Refining a nanobody against a bacterial glutaredoxin

The target is a bacterial glutaredoxin with the sequence: MPETADTKVIVYTTPTCPDCRALKAWLDARGVPFEERDLSDQTVMEEAKARTGVRVAPITLVGEKVFYGTFPSQKPGLAEALGLSKAA

The starting binder is a nanobody with the sequence: QVQLQESGGGLVQAGGSLRLSCAASGTILRINLMGWYRQAPGKEREFVATIEWSGSTVYADSVKGRFTISRDNAKNTVYLQMNSLKPEDTAVYYCAVLVEGGFLERYWGQGTQVTVSS

The predicted pose of the binder on its target:
């Protein structure tokens, strides 16, 4: 069972986003459960704006932390926040 | 380290007004987003309103036209002007901020009670 069972992870994506696909594949490969929300839906876009002030996918929420930007730029911080770094 | 200090809650009659304030202090270069959330007994915490550094706002449908969020960037303070209050607005109101620093990190206030009597 993945160690992320107690950590809520939400990923805001768009249908035509290569970084989003890479991020989701990375989470799946590590058994990290997450809820995906589609920014092409206007209600979801307003939600992301209200929660984060960020409007460009991918946006990853891990508890009280908000990661944004390209997947490679998010990856080191996500690994630490999810306990996937060797320091965990 | 960031501390949030909320004020302005209390008891008010339906139709009345209250103004909430929340001041952020500590080592802060920029607060990307400031906002208000609320939680009534037995319910999940729900979004009320947020305001970006630029002044751009989002409101929950249930408060639109009655509540106004504003911020003073020089004082790192967010306000919520609540007009035309209804009993269903009764809740603990929480201030929250997203602080810039590699990624955005959310900090929460302790909450202030707002009670609207019928």
């Amino acid at each position: 069972m993945p160690e992320t069972a107690d950590t809520k992870v939400i990923v805001y994506t768009t249908p035509t986003c290569p970084d989003c696909r890479a991020l989701k594949a990375w989470l799946d490969a590590r058994g990290v459960p997450f809820e995906e929300r589609d920014l092409s839906d206007q209600t979801v876009m307003e939600e992301a704006k209200a929660r984060t002030g960020v409007r460009v996918a991918p946006i990853t929420l891990v508890g009280e932390k908000v990661f944004y930007g390209t997947f490679p730029s998010q990856k080191p911080g996500l690994a630490e926040a999810l306990g996937l770094s060797k320091a965990a | 380290q960031v501390q949030l200090q909320e004020s302005g809650g209390g008891l008010v009659q339906a139709g009345g007004s209250l103004r909430l304030s929340c001041a952020a202090s500590g080592t802060i270069l920029r607060i990307n987003l400031m906002g208000w959330y609320r939680q009534a007994p037995g319910k999940e915490r729900e979004f009320v309103a947020t305001i970006e550094w630029s002044g751009s706002t989002v409101y929950a449908d249930s408060v639109k036209g009655r509540f106004t969020i504003s911020r003073d960037n020089a004082k790192n303070t967010v306000y919520l002007q609540m007009n035309s209050l209804k009993p269903e607005d009764t809740a603990v109101y929480y201030c929250a901020v997203l602080v810039e620093g590699g990624f955005l990190e959310r900090y929460w206030g302790q909450g202030t009670q707002v009670t609207v009597s019928s």

The site comprises helical residues Glu46 and Lys49 to Thr52, strand residues Lys65 to Phe67, and loop residues Gly53 to Arg55, Glu64 and Tyr68. Numbering is sequential along each chain, with no antibody scheme applied. All structures and binding outcomes here are computed, and none has been tested by experiment. Each variant is built on, and compared with, the best design so far, called the template.

As a result of L98A, much of the predicted affinity is lost. Leu98, in the binder's CDR3, rests against target Thr52 and Val66, and with alanine no reliable complex emerges. A lone methyl group is probably too short to bridge the target's helix and strand.

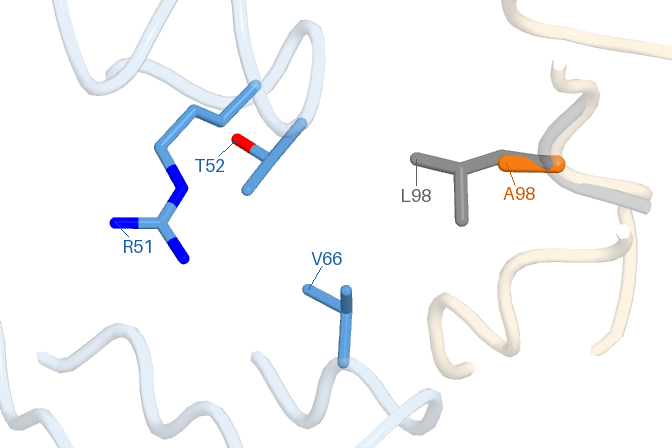
L98A overlaid on the template's pose near target Arg51, Thr52 and Val66, with the old side chain gray, the new one orange and the target blue. Each close-up shows one of several predicted models, with close polar atoms joined by dashes; the discussion ignores those that don't recur across predictions.

When V58E is present, the binder's modelled hold loosens sharply. Val58 in CDR2 lies against target Lys49 and Ala50, whereas the variant finds no dependable placement. Although glutamate might seem a good partner for lysine, it puts a charge on a largely nonpolar contact near target Glu46, which may explain the loss.

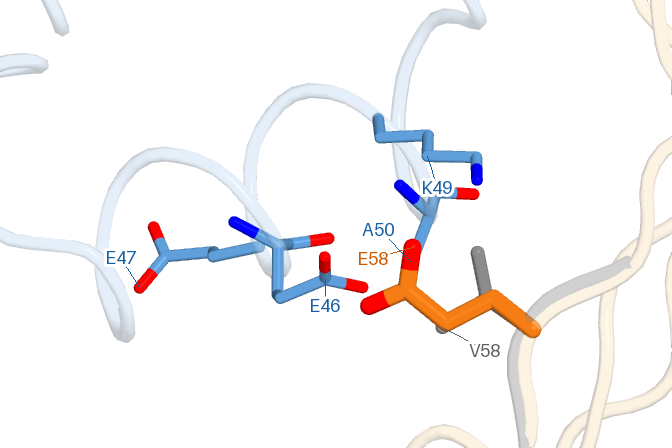
V58E overlaid on the template's pose near target Glu46, Glu47, Lys49 and Ala50.

In this binder, L33F/F103E/R106G greatly reduces predicted binding. In the template, Leu33 of CDR1 touches target Arg51 and Thr52, and Phe103 of CDR3 covers Lys65 and Phe67. Binder Arg106, also in CDR3, hydrogen-bonds to the backbone of target Arg51 and holds Glu64 through a salt bridge and a main-chain hydrogen bond. The variant has no convincing pose, and the blame cannot be divided among its substitutions.

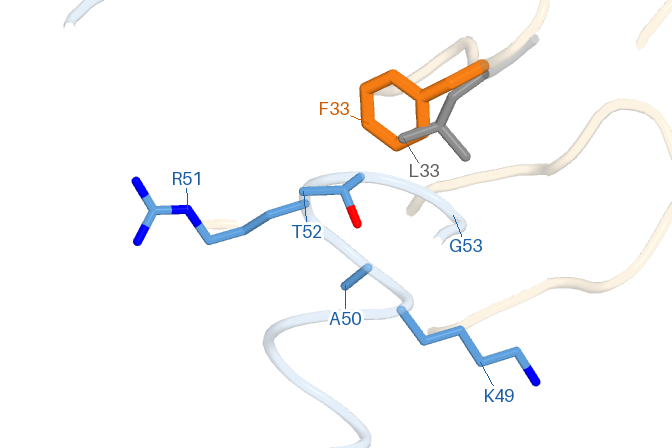
L33F overlaid on the template's pose near target Arg51, Thr52 and Gly53.

With T50Q/L98Y/R106D, the computed hold weakens severely, leaving the binder's position uncertain. Thr50 in CDR2 had touched target Ala50 and hydrogen-bonded to its backbone. Glutamine may overreach there, tyrosine may crowd the space Leu98 filled, and Asp106 would face like-charged target Glu64. Any of these could contribute.

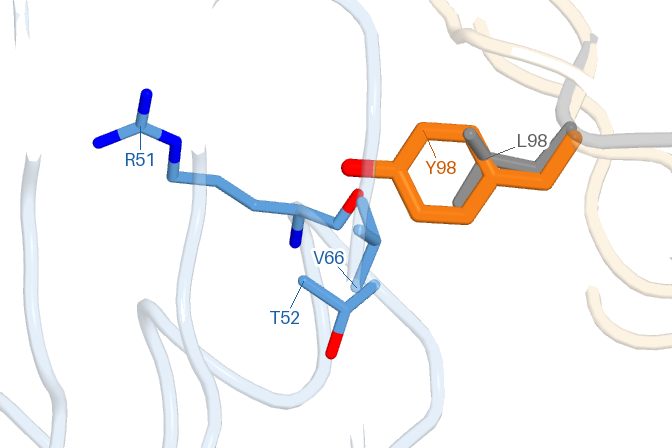
L98Y overlaid on the template's pose near target Arg51, Thr52 and Val66.

As a result of R30P/V58Y, predicted affinity is gained. Binder position 30, in CDR1, makes no lasting contact before or after, while Tyr58 takes over valine's contacts with target Lys49 and Ala50. Binder Glu100 gains a hydrogen bond to target Tyr68, although the binder's Ser56 loses its bond to Lys49, Glu52 its contact with Gly53, and Leu98 its contact with Val66. The ring may cover the helix better, or proline may stiffen CDR1. Both substitutions enter the template.

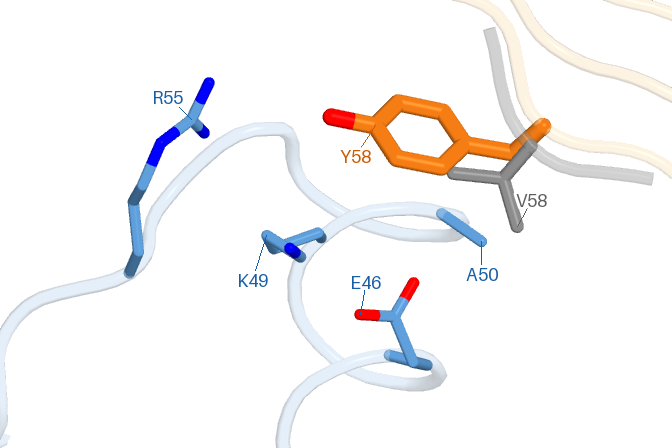
V58Y near target Glu46, Lys49, Ala50 and Arg55.

When F103W/E105L is present, the hold is expected to loosen greatly. Both positions are in CDR3, where Phe103 meets target Lys65 and Phe67, and Glu105 forms a salt bridge with Lys65. The variant enlarges the ring and leaves a nonpolar group beside that lysine, and it yields no trustworthy complex.

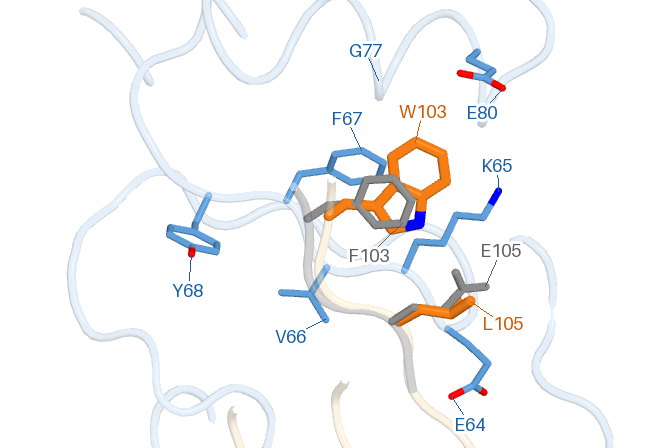
F103W/E105L near target Glu64, Lys65, Phe67 and Tyr68.

In this binder, F103W alone does not appreciably alter predicted binding. Tryptophan keeps the contacts with target Lys65 and Phe67 and also reaches Gly77, to no evident benefit. Since the larger ring is tolerated, the preceding loss probably comes from E105L, alone or in combination with it. The template keeps Phe103.

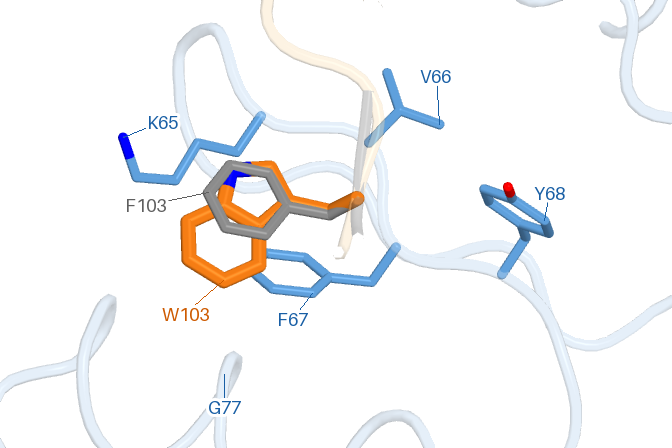
F103W near target Lys65, Phe67 and Gly77.

With N32H/W53S/F103Y, the modelled hold tightens. In CDR1, Asn32 had no persistent partner, but His32 hydrogen-bonds to the backbone of target Thr52 and leans on Gly53. Binder position 53, in CDR2, makes no stable contact in either form. Tyr103 preserves the contacts with target Lys65 and Phe67, and the bond from binder Glu100 to Tyr68 disappears. Histidine is a plausible source of the gain, since glycine leaves the target's backbone accessible, but its effect is not isolated. All three substitutions join the template.

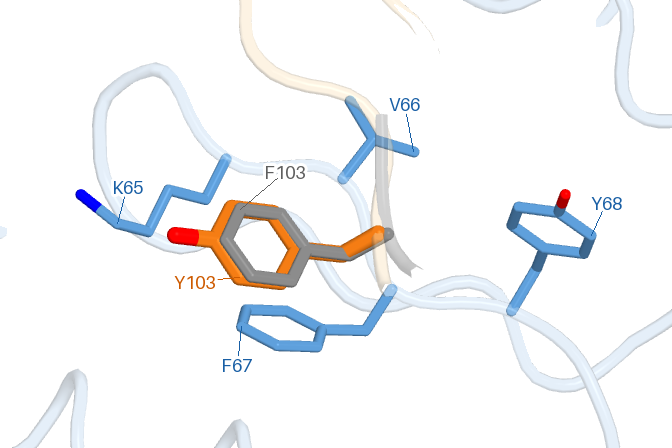
F103Y near target Lys65, Val66, Phe67 and Tyr68.

As a result of H32G/L98I/R106S, computed affinity falls steeply, and no pose is well supported. Glycine removes the ring that bonded to target Thr52, and serine cannot supply arginine's salt bridge to Glu64. Isoleucine remains hydrophobic, but its branch near the backbone may fit differently against Thr52. Their separate costs are unknown.

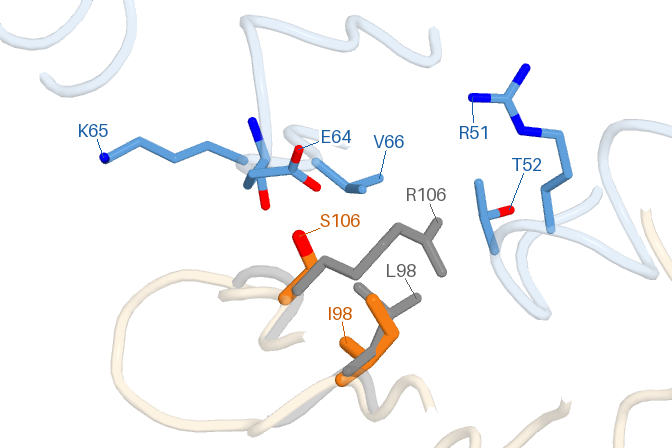
R106S and L98I overlaid on the template's pose near target Arg51, Thr52, Glu64 and Val66.

When E105Q is present, the predicted hold tightens. Gln105 gives up the salt bridge to target Lys65 and hydrogen-bonds to the backbone of Glu64 instead, while binder framework residue Tyr37 comes into contact with Arg51. An amide can donate a hydrogen bond and brings no negative charge near Glu64, which may outweigh an exposed ion pair. Leucine also removed the charge but could form no side-chain hydrogen bond, so polarity seems to matter here. E105Q is carried forward.

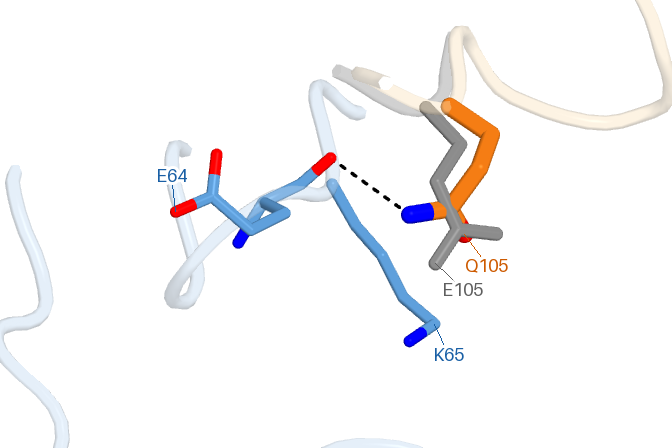
E105Q near target Glu64 and Lys65.

In this binder, L33W/S56N/G101Y markedly reduces predicted binding, with no credible complex. Of the binder residues replaced, only Leu33 consistently touches the template's target, at Arg51 and Thr52, so crowding by tryptophan is a reasonable suspicion. However, replacing Ser56 in CDR2 or the flexible Gly101 in CDR3 could also reshape a loop.

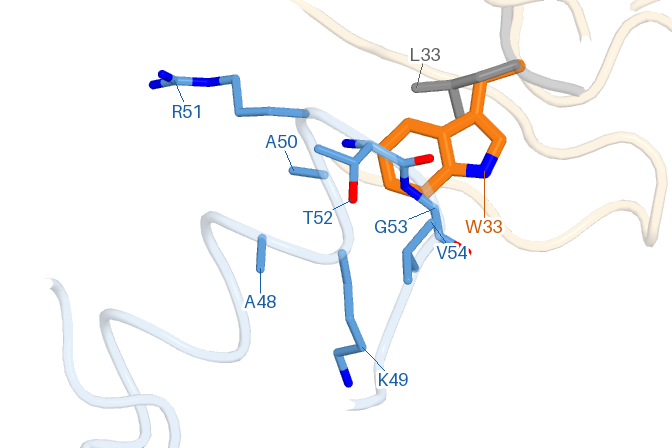
L33W overlaid on the template's pose near target Arg51, Thr52 and Gly53.

With H32Y/L104T, the computed hold loosens drastically, and the binder cannot be placed with assurance. In the template, His32 bonds to the backbone of target Thr52 and Gly53, in a geometry that tyrosine may not reproduce. Leu104 in CDR3 pairs its main chain with target Val66 and rests its side chain against Val66 and Tyr68. Threonine could keep that pairing but offers less nonpolar surface. Either change may be responsible.

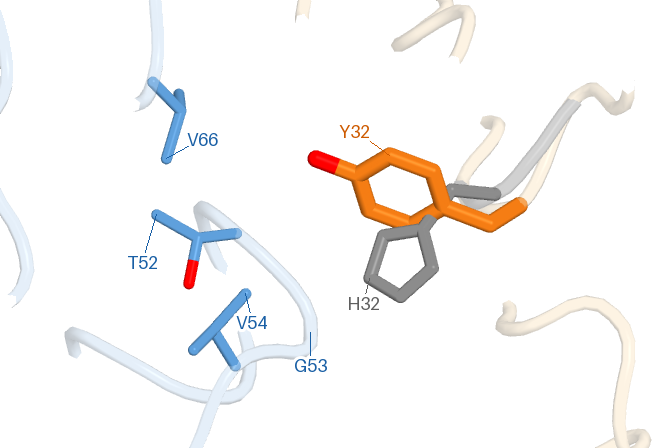
H32Y overlaid on the template's pose near target Thr52, Gly53 and Val54.

As a result of E52T/Y58H, a large share of the predicted affinity is lost. In the template, both CDR2 residues engage target Arg55, Glu52 by a salt bridge and Tyr58 by a hydrogen bond. Binder Thr52 makes no regular contact, and His58 bonds to target Glu46, keeping Ala50 but leaving Lys49 and Arg55. Binder His32 also loses Gly53, and Tyr37 loses Arg51. The new bond apparently cannot compensate for releasing Arg55 and the contacts around it.

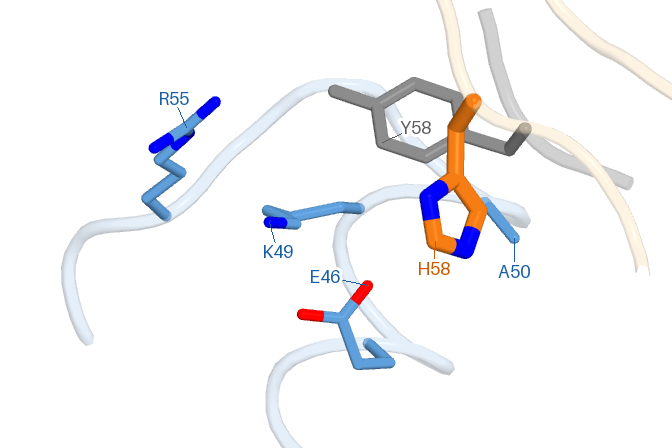
Y58H near target Glu46, Lys49, Ala50 and Arg55.

When Y103Q is present, the modelled hold loosens greatly. Gln103 still touches target Phe67 but no longer lies along Lys65. Binder Gln105 gains a hydrogen bond to that lysine, while Tyr37 loses contact with Arg51. Phenylalanine, tryptophan and tyrosine all cover both Phe67 and Lys65, which suggests that a broad aromatic face is what this position needs.

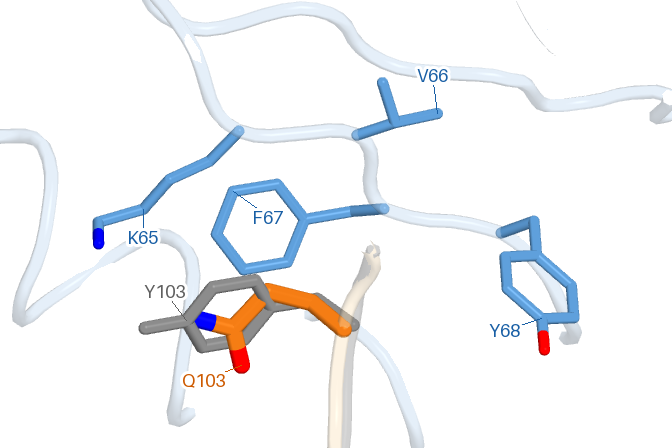
Y103Q near target Lys65, Val66, Phe67 and Tyr68.

In this binder, Y58L reduces predicted binding. Leucine keeps the contacts with target Lys49 and Ala50 but cannot hydrogen-bond to Arg55. The bond to the Ala50 backbone passes from binder Thr50 to Tyr37, which leaves Arg51. The loss is milder than with glutamate in the starting design, consistent with a position that wants nonpolar surface and benefits further from tyrosine's hydroxyl.

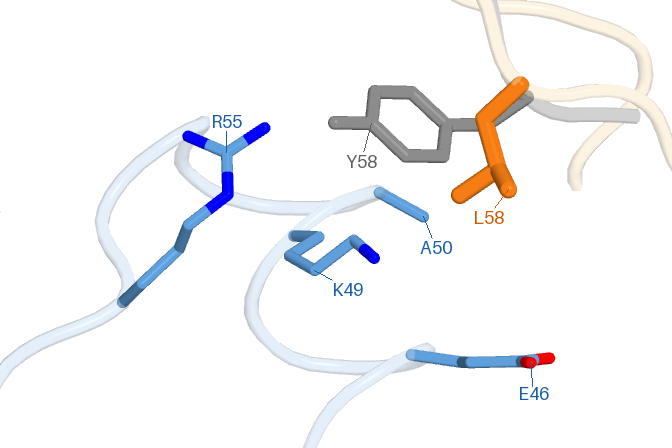
Y58L near target Glu46, Lys49, Ala50 and Arg55.

With L33G, the hold is expected to weaken substantially. The contacts of Leu33 with target Arg51 and Thr52 vanish, and binder His32 and Tyr37 lose Gly53 and Arg51, respectively. Leucine therefore seems to brace its neighbors as well as touch the target, although glycine may also make CDR1 too flexible.

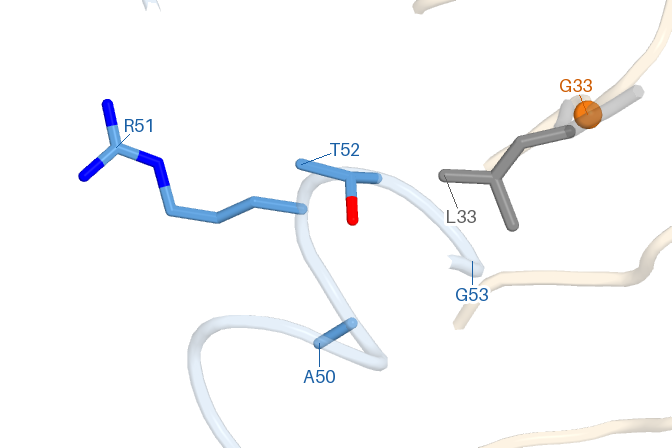
L33G near target Ala50, Arg51, Thr52 and Gly53.

The best design carries R30P/N32H/W53S/V58Y/F103Y/E105Q. It has a confidently modelled interface and is predicted to bind far better than the starting nanobody. Its sequence is: QVQLQESGGGLVQAGGSLRLSCAASGTILPIHLMGWYRQAPGKEREFVATIESSGSTYYADSVKGRFTISRDNAKNTVYLQMNSLKPEDTAVYYCAVLVEGGYLQRYWGQGTQVTVSS

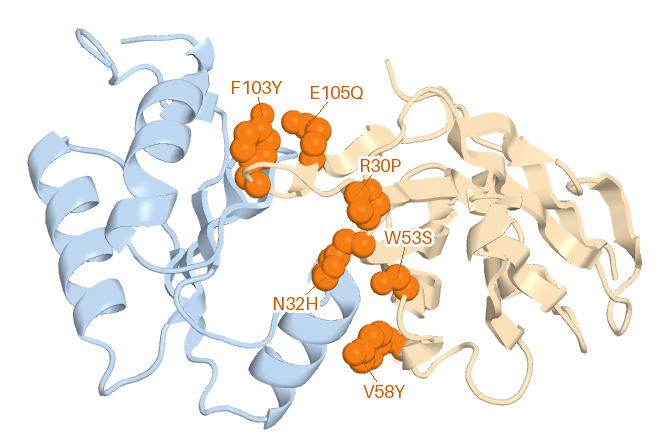
The final complex, with the target pale blue, the binder pale orange and the substituted side chains as orange spheres.

The predictions favor a binder that covers the target's helix end and neighboring strand with nonpolar side chains while hydrogen-bonding to exposed backbone. Leucine suits binder positions 33 and 98, which meet at target Thr52. Shrinking either is costly, and larger rings appear there only in poorly scoring combinations. Position 103 favors an aromatic ring over target Lys65 and Phe67. Position 58 does best with tyrosine, which covers Lys49 and Ala50 and can reach Arg55.

Among the polar contacts, the models prefer neutral glutamine at binder position 105, bonded to the backbone of target Glu64. They also support keeping His32 at the backbone of Thr52 and Gly53, Glu52 opposite Arg55, Leu104 paired with Val66, and Arg106 opposite Glu64, although these four are changed only alongside other residues. The changes to avoid are truncating the central leucines, placing an acid at 58, removing the ring at 103 and, probably, making 105 nonpolar.